# Side-chain changes in a minibinder against a bacterial Amphi-Trp domain-containing protein

The target is a bacterial Amphi-Trp domain-containing protein.

Target sequence: MASGHEFEFEGAATPAEAADALTRIADGIRARSLSLSMGDEEITVFPDNDLSLEIEASEKKGKAKIEIAIAWKHGGRDAEDDE

Starting minibinder sequence: GSLLFAPAEQVVDGYKVTVLGATLDDKNKLTATLEAKNLKTKVKSTADVDGTVLEETDKYVKATLTAEFKDKSTGKTVKHTITSKLYPLYINAN

Predicted starting complex, target first:
Amino acid sequence: MASGHEFEFEGAATPAEAADALTRIADGIRARSLSLSMGDEEITVFPDNDLSLEIEASEKKGKAKIEIAIAWKHGGRDAEDDE
Amino acid sequence: GSLLFAPAEQVVDGYKVTVLGATLDDKNKLTATLEAKNLKTKVKSTADVDGTVLEETDKYVKATLTAEFKDKSTGKTVKHTITSKLYPLYINAN
């Protein structure tokens, strides 16, 4: 199994800050080149033309959440494709 | 636009102080919201702070932050000035 780079961010945000971050992520998806950096941590990813998109929303007593997952297969050509 | 910063924490005079968010204006005036947790009582308070940028690099903003906290668990208002490096999250296309 090939290992990749990992980048994580968690923090409090206002609605405007969250929206701006999501807008910039969307720009990177459209450009198919997205870089995240914070201090010495950095990752660059290259969204593929075919994406998996999951959007989940939930509401419980006292808590609500939206989860968005965007995934793709990249750099992953196995020997079957080449042979 | 707004910057998201990694949480920054330090302990000051019996409080754990966390920078929740910050805004840097076009005159290098930093404002931030801080949360202070009284480490003995566990009661939290928040304060809006004024800051002065001391150094800005491509990786962080270093600033002095002055905050007053009304701590309901003690009935006192506490004022602190702290110096912290704040690490913004950068998100870029390309």

All structures here are computed, so every effect on binding is a prediction rather than a measurement.

## The binder's C-terminal strand and the loop before it

Round 1. Carrying Leu89→Tyr/Tyr90→His, the modeled complex appears less stable than that of the starting design, which remains the running best. Binder Leu89 originally rests against target Phe7 and Phe9, while binder Tyr90 pairs its backbone with target Ser37. The variant cannot be placed reliably on the target. A larger, more polar residue may suit the phenylalanines poorly, but either change could be responsible.

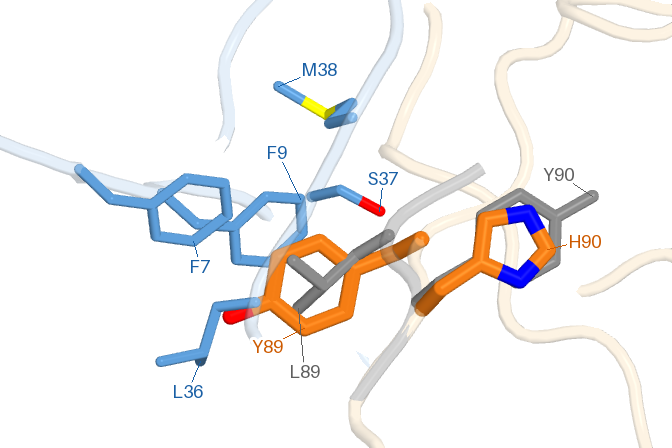
Leu89→Tyr/Tyr90→His, with old side chains in gray, new ones in orange, and target Phe7, Phe9, Leu36, Ser37 and Met38 in blue. In every panel, a dashed line is a polar contact in that particular model; only those that persist from model to model count as bonds in the text.

Round 2. Following Asn92→Asp, the complex shows essentially unchanged predicted binding, and the change is not kept. Both residues form a backbone hydrogen bond with target Ser35. This strand pairing uses main-chain atoms, which may explain why a similarly shaped but charged side chain is tolerated.

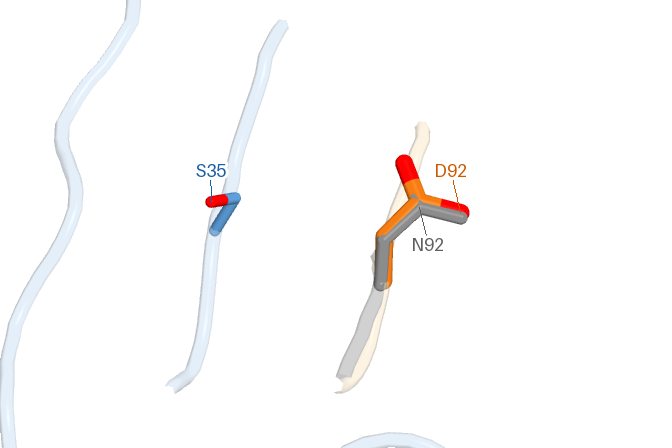
Asn92→Asp beside target Ser35.

## The binder's N-terminal loop and C-terminal tip

Round 3. Relative to the running best, Pro7→Lys is predicted to favor complex formation, and it is carried forward. Proline lies against target Gly11, whereas lysine lies along target Glu10, forming a salt bridge and a backbone hydrogen bond with it. Lysine supplies both a positive charge and the backbone NH that proline lacks, and either may contribute. Elsewhere, binder Ala6, Leu20 and Tyr87 gain contacts with target Phe9, Ala12 and Met38, respectively, while binder Ser2 loses its packing against target Glu17.

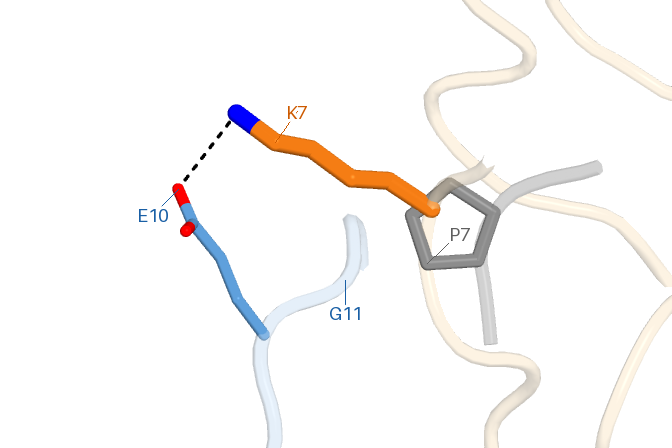
Pro7→Lys beside target Glu10 and Gly11.

Round 4. Ala6→His/Asn94→Gln probably makes no difference to modeled binding, and neither change is kept. Binder His6 retains alanine's contact with target Phe9, reaches target Met38 and hydrogen bonds to the backbone of target Glu10. Binder Gln94 still pairs with target Ser33 but gives up a hydrogen bond to target Ser35, and binder Tyr87 leaves target Met38. The gains and losses may offset each other.

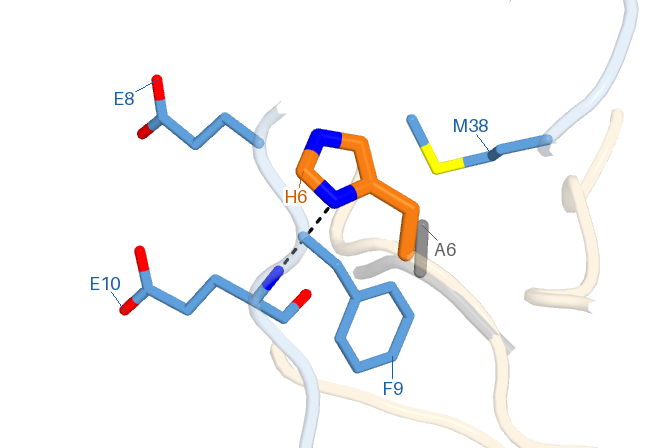
Ala6→His among target Glu8, Phe9, Glu10 and Met38.

Round 5. Carrying Leu4→Asn/Ala93→His, the modeled complex appears much less stable than the running best. Binder Leu4 covers target Phe9 and Ala13, but the polar asparagine reaches only the phenylalanine. Binder His93 extends beyond alanine's partner, target Asp27, to Gly28 and Ala31 of the same helix, and binder Asn94 loses its backbone bond to target Ser33. Reduced hydrophobic cover and crowding at the strand tip are both plausible causes.

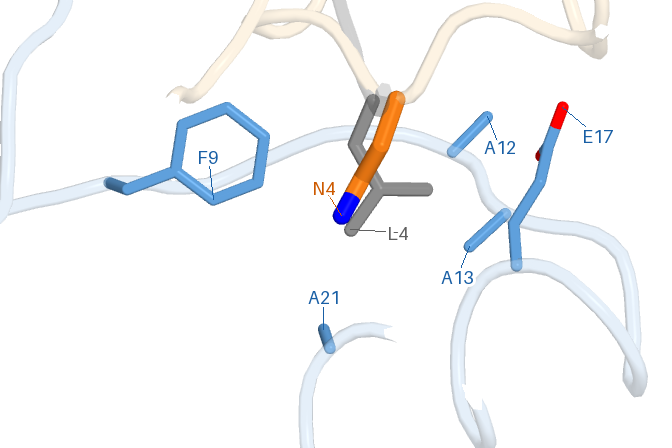
Leu4→Asn with target Phe9, Ala12, Ala13, Glu17 and Ala21.

## The rim and center of the interface

Round 6. Following Glu55→Gly, the complex shows severely impaired predicted binding. Neither residue at this binder strand position contacts the target consistently, yet the N-terminal loop rearranges. Binder Leu4 and Ala6 lose their hold on target Phe9, Leu4 also leaves target Ala13, and binder Leu3 and Phe5 meet target Glu17 and Phe9 instead. Glycine is a poor strand former, so it may act indirectly by loosening the binder's fold.

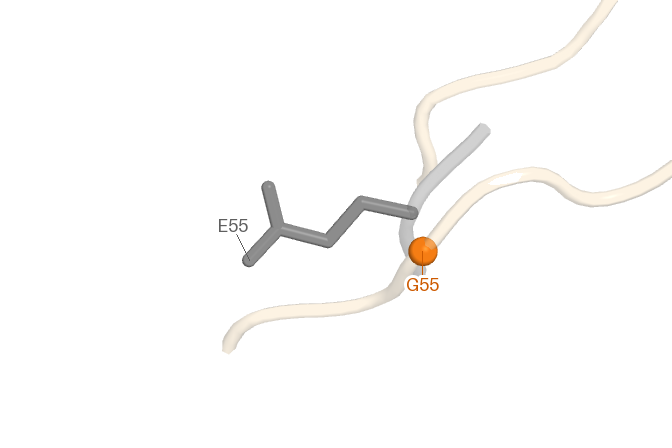
Glu55→Gly, with no target residue near enough to be drawn.

Round 7. Relative to the running best, Pro88→Glu seems to disfavor complex formation in the models. Both residues only graze target Ser37, Met38 and Gly39. Binder Leu4 and Ala6 again lose their contacts, although binder Phe5, Leu20 and Leu89 gain packing against target Phe9, Ala12 and Met38, respectively. Proline's rigidity may help to set the loop that leads into the binder's C-terminal strand.

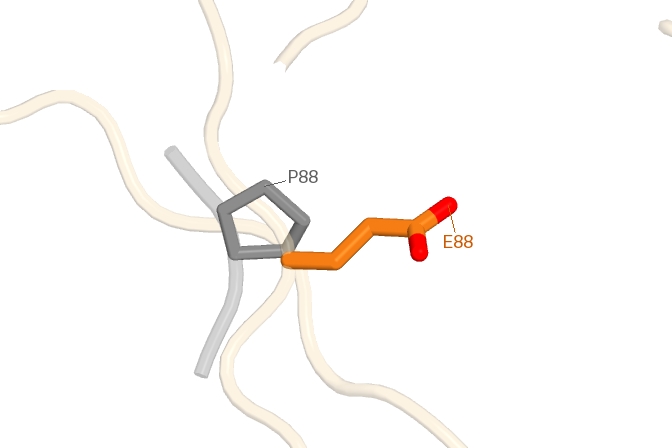
Pro88→Glu, with no target residue within drawing distance.

Round 8. Leu20→Val is predicted to impair binding greatly. Binder Leu20, in the second strand, makes a backbone hydrogen bond with target Ala12, and the valine variant yields no dependable binding arrangement. Valine has the same backbone groups, so this contact alone does not explain the loss.

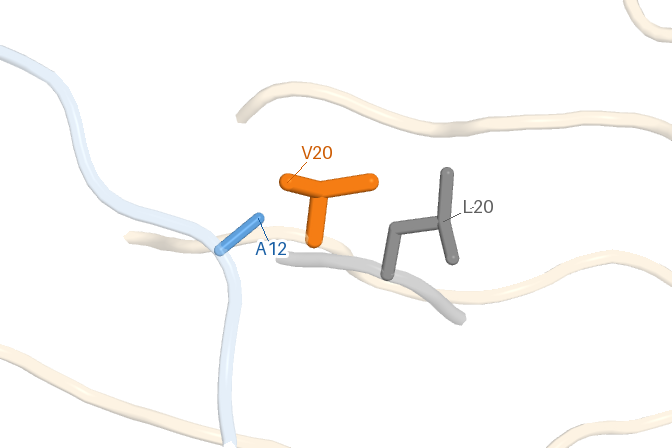
Leu20→Val beside target Ala12.

Round 9. Carrying Phe5→Val/Ile91→Gly, the modeled complex appears far less stable than the running best. Binder Phe5 only brushes target Phe9, Glu10 and Gly11, but binder Ile91 nestles between the target's helix (Ala21, Arg24, Ile25) and strand (Leu36). The variant's position on the target is uncertain. Glycine would leave that largely nonpolar site empty and make the strand more flexible, so it is the likelier cause, although it is not tested alone.

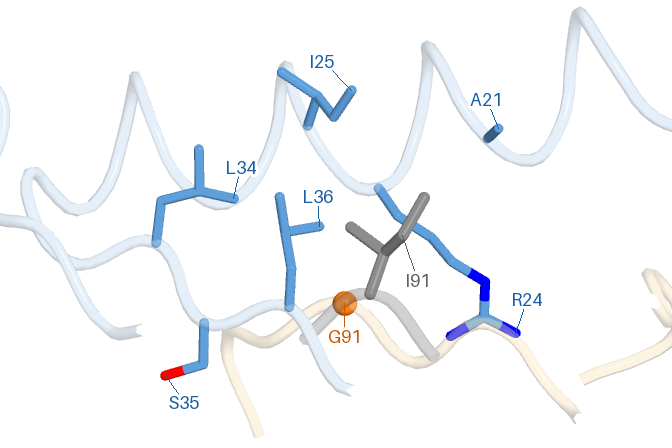
Ile91→Gly among target Ala21, Arg24, Ile25, Leu34, Ser35 and Leu36.

Round 10. Following Lys7→Arg/Lys29→Arg, predicted binding is about the same, and both lysines stay. Binder Arg7 reproduces lysine's backbone bond, packing and salt bridge with target Glu10, as might be expected when the positive charge is preserved. Binder position 29 makes no lasting target contact with either side chain.

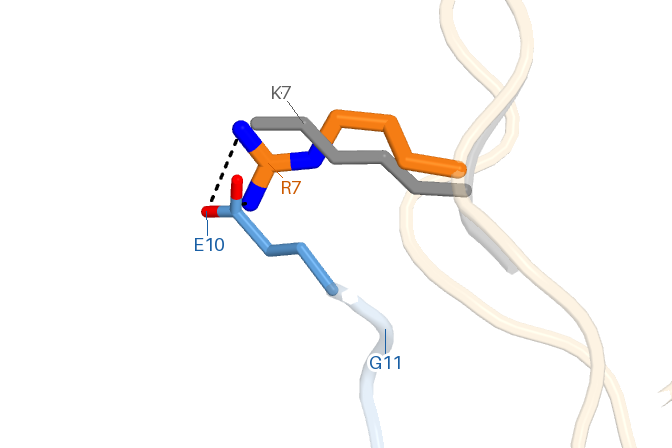
Lys7→Arg beside target Glu10 and Gly11.

Round 11. Relative to the running best, Leu3→Met/Ala6→Ile is expected to disfavor complex formation strongly. Binder Leu3 has no consistent target partner, while binder Ala6 touches target Phe9. A β-branched isoleucine might fit this loop poorly, but the models give no trustworthy placement of the variant, and the two changes cannot be separated.

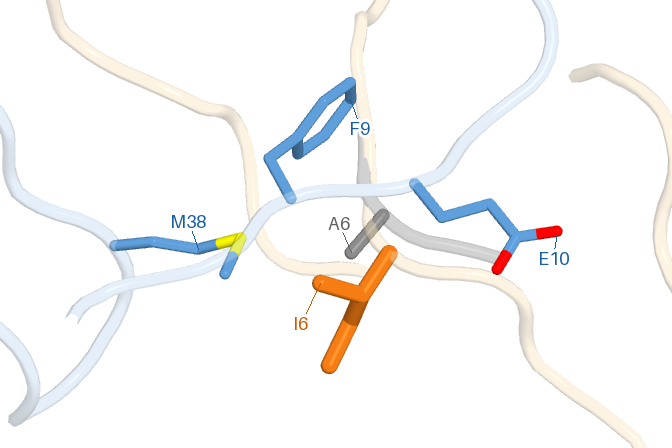
Ala6→Ile with target Phe9, Glu10 and Met38.

## The target loop from Glu10 to Thr14

Round 12. Gly21→Tyr/Leu65→Phe probably improves binding, according to the models, and both changes join Lys7 in the running best. Binder Gly21 scarcely reaches target Ala12, whereas the tyrosine spreads across target Ala12, Ala13 and Thr14. Binder position 65 has no steady target contact before or after. Binder Ser2 regains target Glu17, while binder Leu20 loses its bond to target Ala12 and binder Tyr87 leaves target Met38. The added aromatic surface is an attractive explanation, but Phe65 could also help through the binder's fold.

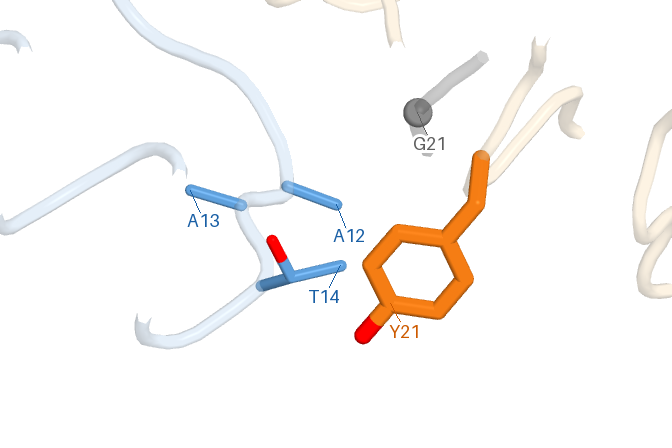
Gly21→Tyr with target Ala12, Ala13 and Thr14.

Round 13. Carrying Lys7→Arg, the modeled complex appears much less stable than the running best. Lysine holds target Glu10 through both backbone and charge, but the arginine variant settles into no reliable pose. The contacts do not explain the contrast with round 10. There, arginine comes with binder Arg29 and without Tyr21 and Phe65, which suggests that even a conservative change can depend on the surrounding sequence.

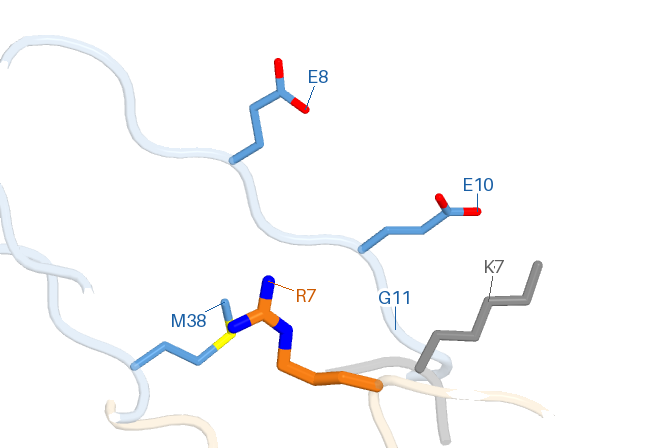
Lys7→Arg, with the variant laid onto the earlier design's pose, near target Glu8, Glu10, Gly11 and Met38.

Round 14. Following Tyr21→Ser/Asn92→His, the complex shows impaired predicted binding. The small serine just skims target Ala12, giving up tyrosine's cover of target Ala13 and Thr14. Binder His92 keeps the backbone bond to target Ser35, and binder Leu4 gains contact with target Glu17. Loss of the tyrosine ring is the more visible explanation, though histidine may share in the effect.

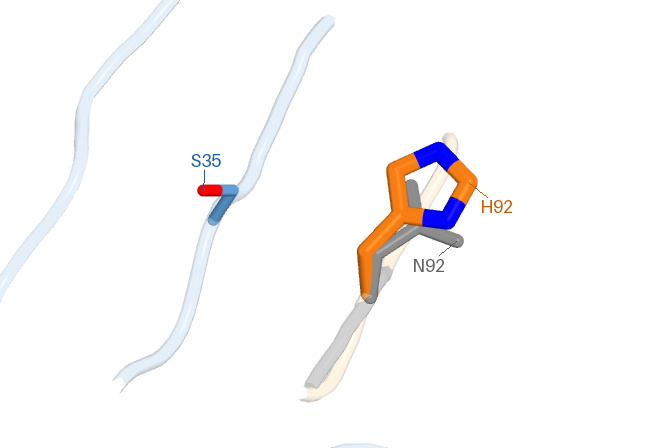
Asn92→His beside target Ser35.

## The paired strands and neighboring loops

Round 15. Relative to the running best, Leu89→Asp/Asn92→Gln is predicted to disfavor complex formation sharply. Beforehand, binder Leu89 sits against target Phe7 and Phe9, and binder Asn92 pairs with target Ser35; afterward, no convincing complex emerges. Burying a carboxylate against aromatic rings is generally costly. As in round 1, a more polar residue at binder position 89 may be at fault, but again a second change accompanies it.

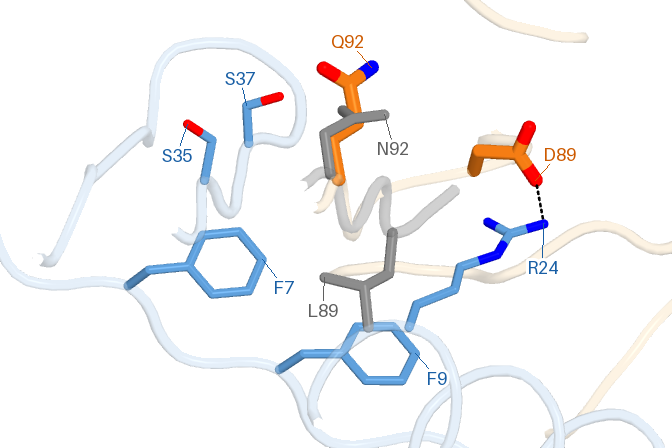
Leu89→Asp/Asn92→Gln with target Phe7, Phe9, Arg24, Ser35 and Ser37.

Round 16. Tyr90→His probably impairs modeled binding severely. The backbone bond to target Ser37 survives, and the only contact lost is the hydrogen bond from binder Asn94 to target Ser35. This isolates one of the round 1 changes, albeit in a newer background. Tyrosine may support the strand's conformation, but the contacts do not account for so large an effect.

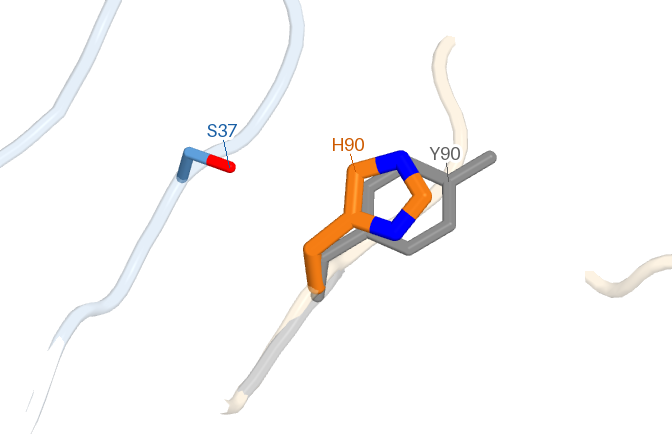
Tyr90→His beside target Ser37.

Round 17. Carrying Asn94→Gln, the modeled complex appears about as stable as the running best, which keeps its asparagine. Glutamine preserves the backbone bond to target Ser33 and trades the hydrogen bond to target Ser35 for packing against Ser33. As in round 4, the binder's terminal residue seems to accept either amide, making that lost bond an unlikely sole explanation for round 16.

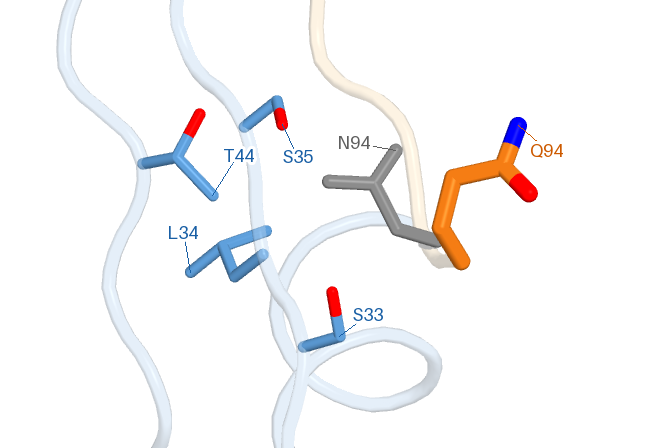
Asn94→Gln with target Ser33, Leu34, Ser35 and Thr44.

Round 18. Following Ala6→Ile/Tyr90→Asp, the complex shows greatly impaired predicted binding. Binder Ile6 meets target Met38, as alanine does in the running best, and binder Asp90 still pairs with target Ser37, so the contacts offer no explanation. Aspartate's low strand propensity may matter, but isoleucine also features in the loss in round 11.

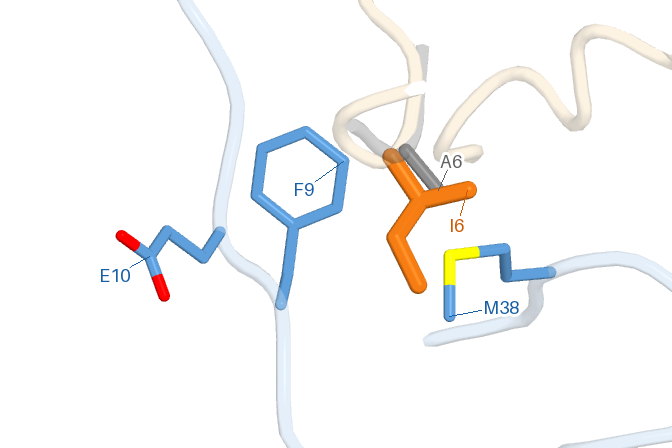
Ala6→Ile near target Phe9, Glu10 and Met38.

Round 19. Relative to the running best, Ser2→Lys/Ala6→Met seems to disfavor complex formation strongly in the models. Binder Lys2 still touches target Glu17, but loses serine's hydrogen bond and forms no salt bridge despite its opposite charge. Binder Met6 extends from target Met38 to target Phe9 and Glu10. Histidine reaches the same residues without a net penalty in round 4, so bulk alone is a doubtful explanation, and the lost hydrogen bond may contribute.

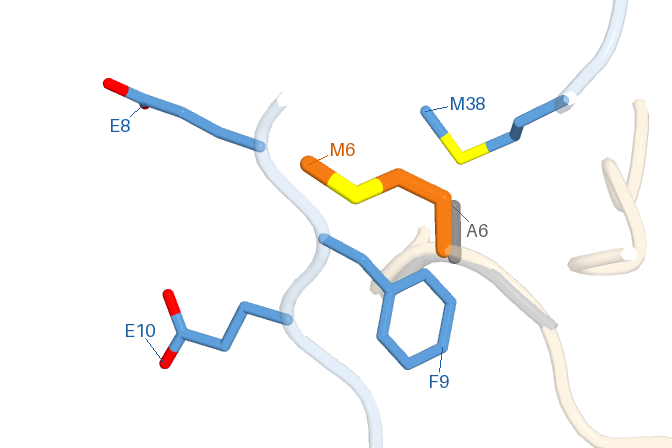
Ala6→Met among target Glu8, Phe9, Glu10 and Met38.

## The interface as a whole

The overall best design comes from round 12 and carries Pro7→Lys/Gly21→Tyr/Leu65→Phe. It is predicted to bind far better than the starting design, and its interface is modeled with moderate confidence.

Final sequence: GSLLFAKAEQVVDGYKVTVLYATLDDKNKLTATLEAKNLKTKVKSTADVDGTVLEETDKYVKATFTAEFKDKSTGKTVKHTITSKLYPLYINAN

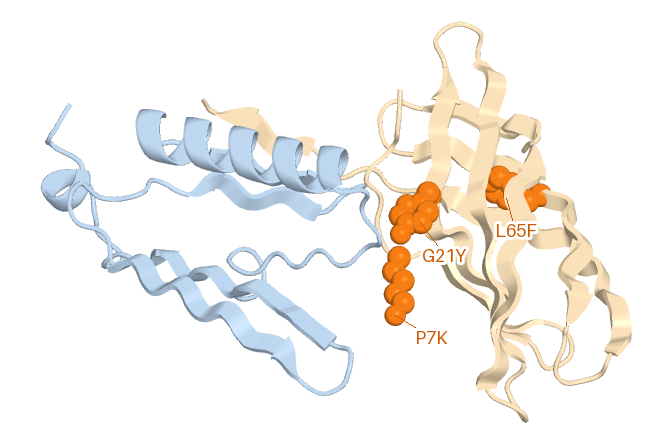
The whole final complex, with the target in pale blue, the binder in pale orange and the side chains from Pro7→Lys/Gly21→Tyr/Leu65→Phe as orange spheres.

The predictions favor a binder whose residues 90, 92 and 94 pair through the backbone with target Ser37, Ser35 and Ser33. Hydrophobic side chains accompany this pairing: binder Ile91 between the target's helix and strand, binder Leu89 on target Phe7 and Phe9, and binder Leu4 on target Phe9 and Ala13. Along the target loop, the models favor lysine at binder position 7 facing target Glu10 and, in company with binder Phe65, tyrosine at position 21 over target Ala12 to Thr14. Binder position 92 tolerates aspartate, and position 94 glutamine.

The predictions argue for keeping binder Leu20, Glu55, Pro88 and Tyr90, since a single change at each is costly even though their side chains show little direct contact with the target. Less certainly, because the evidence comes from paired changes, they disfavor polar residues at binder positions 4 and 89, glycine at 91, histidine at 93, lysine at 2, and isoleucine or methionine at 6.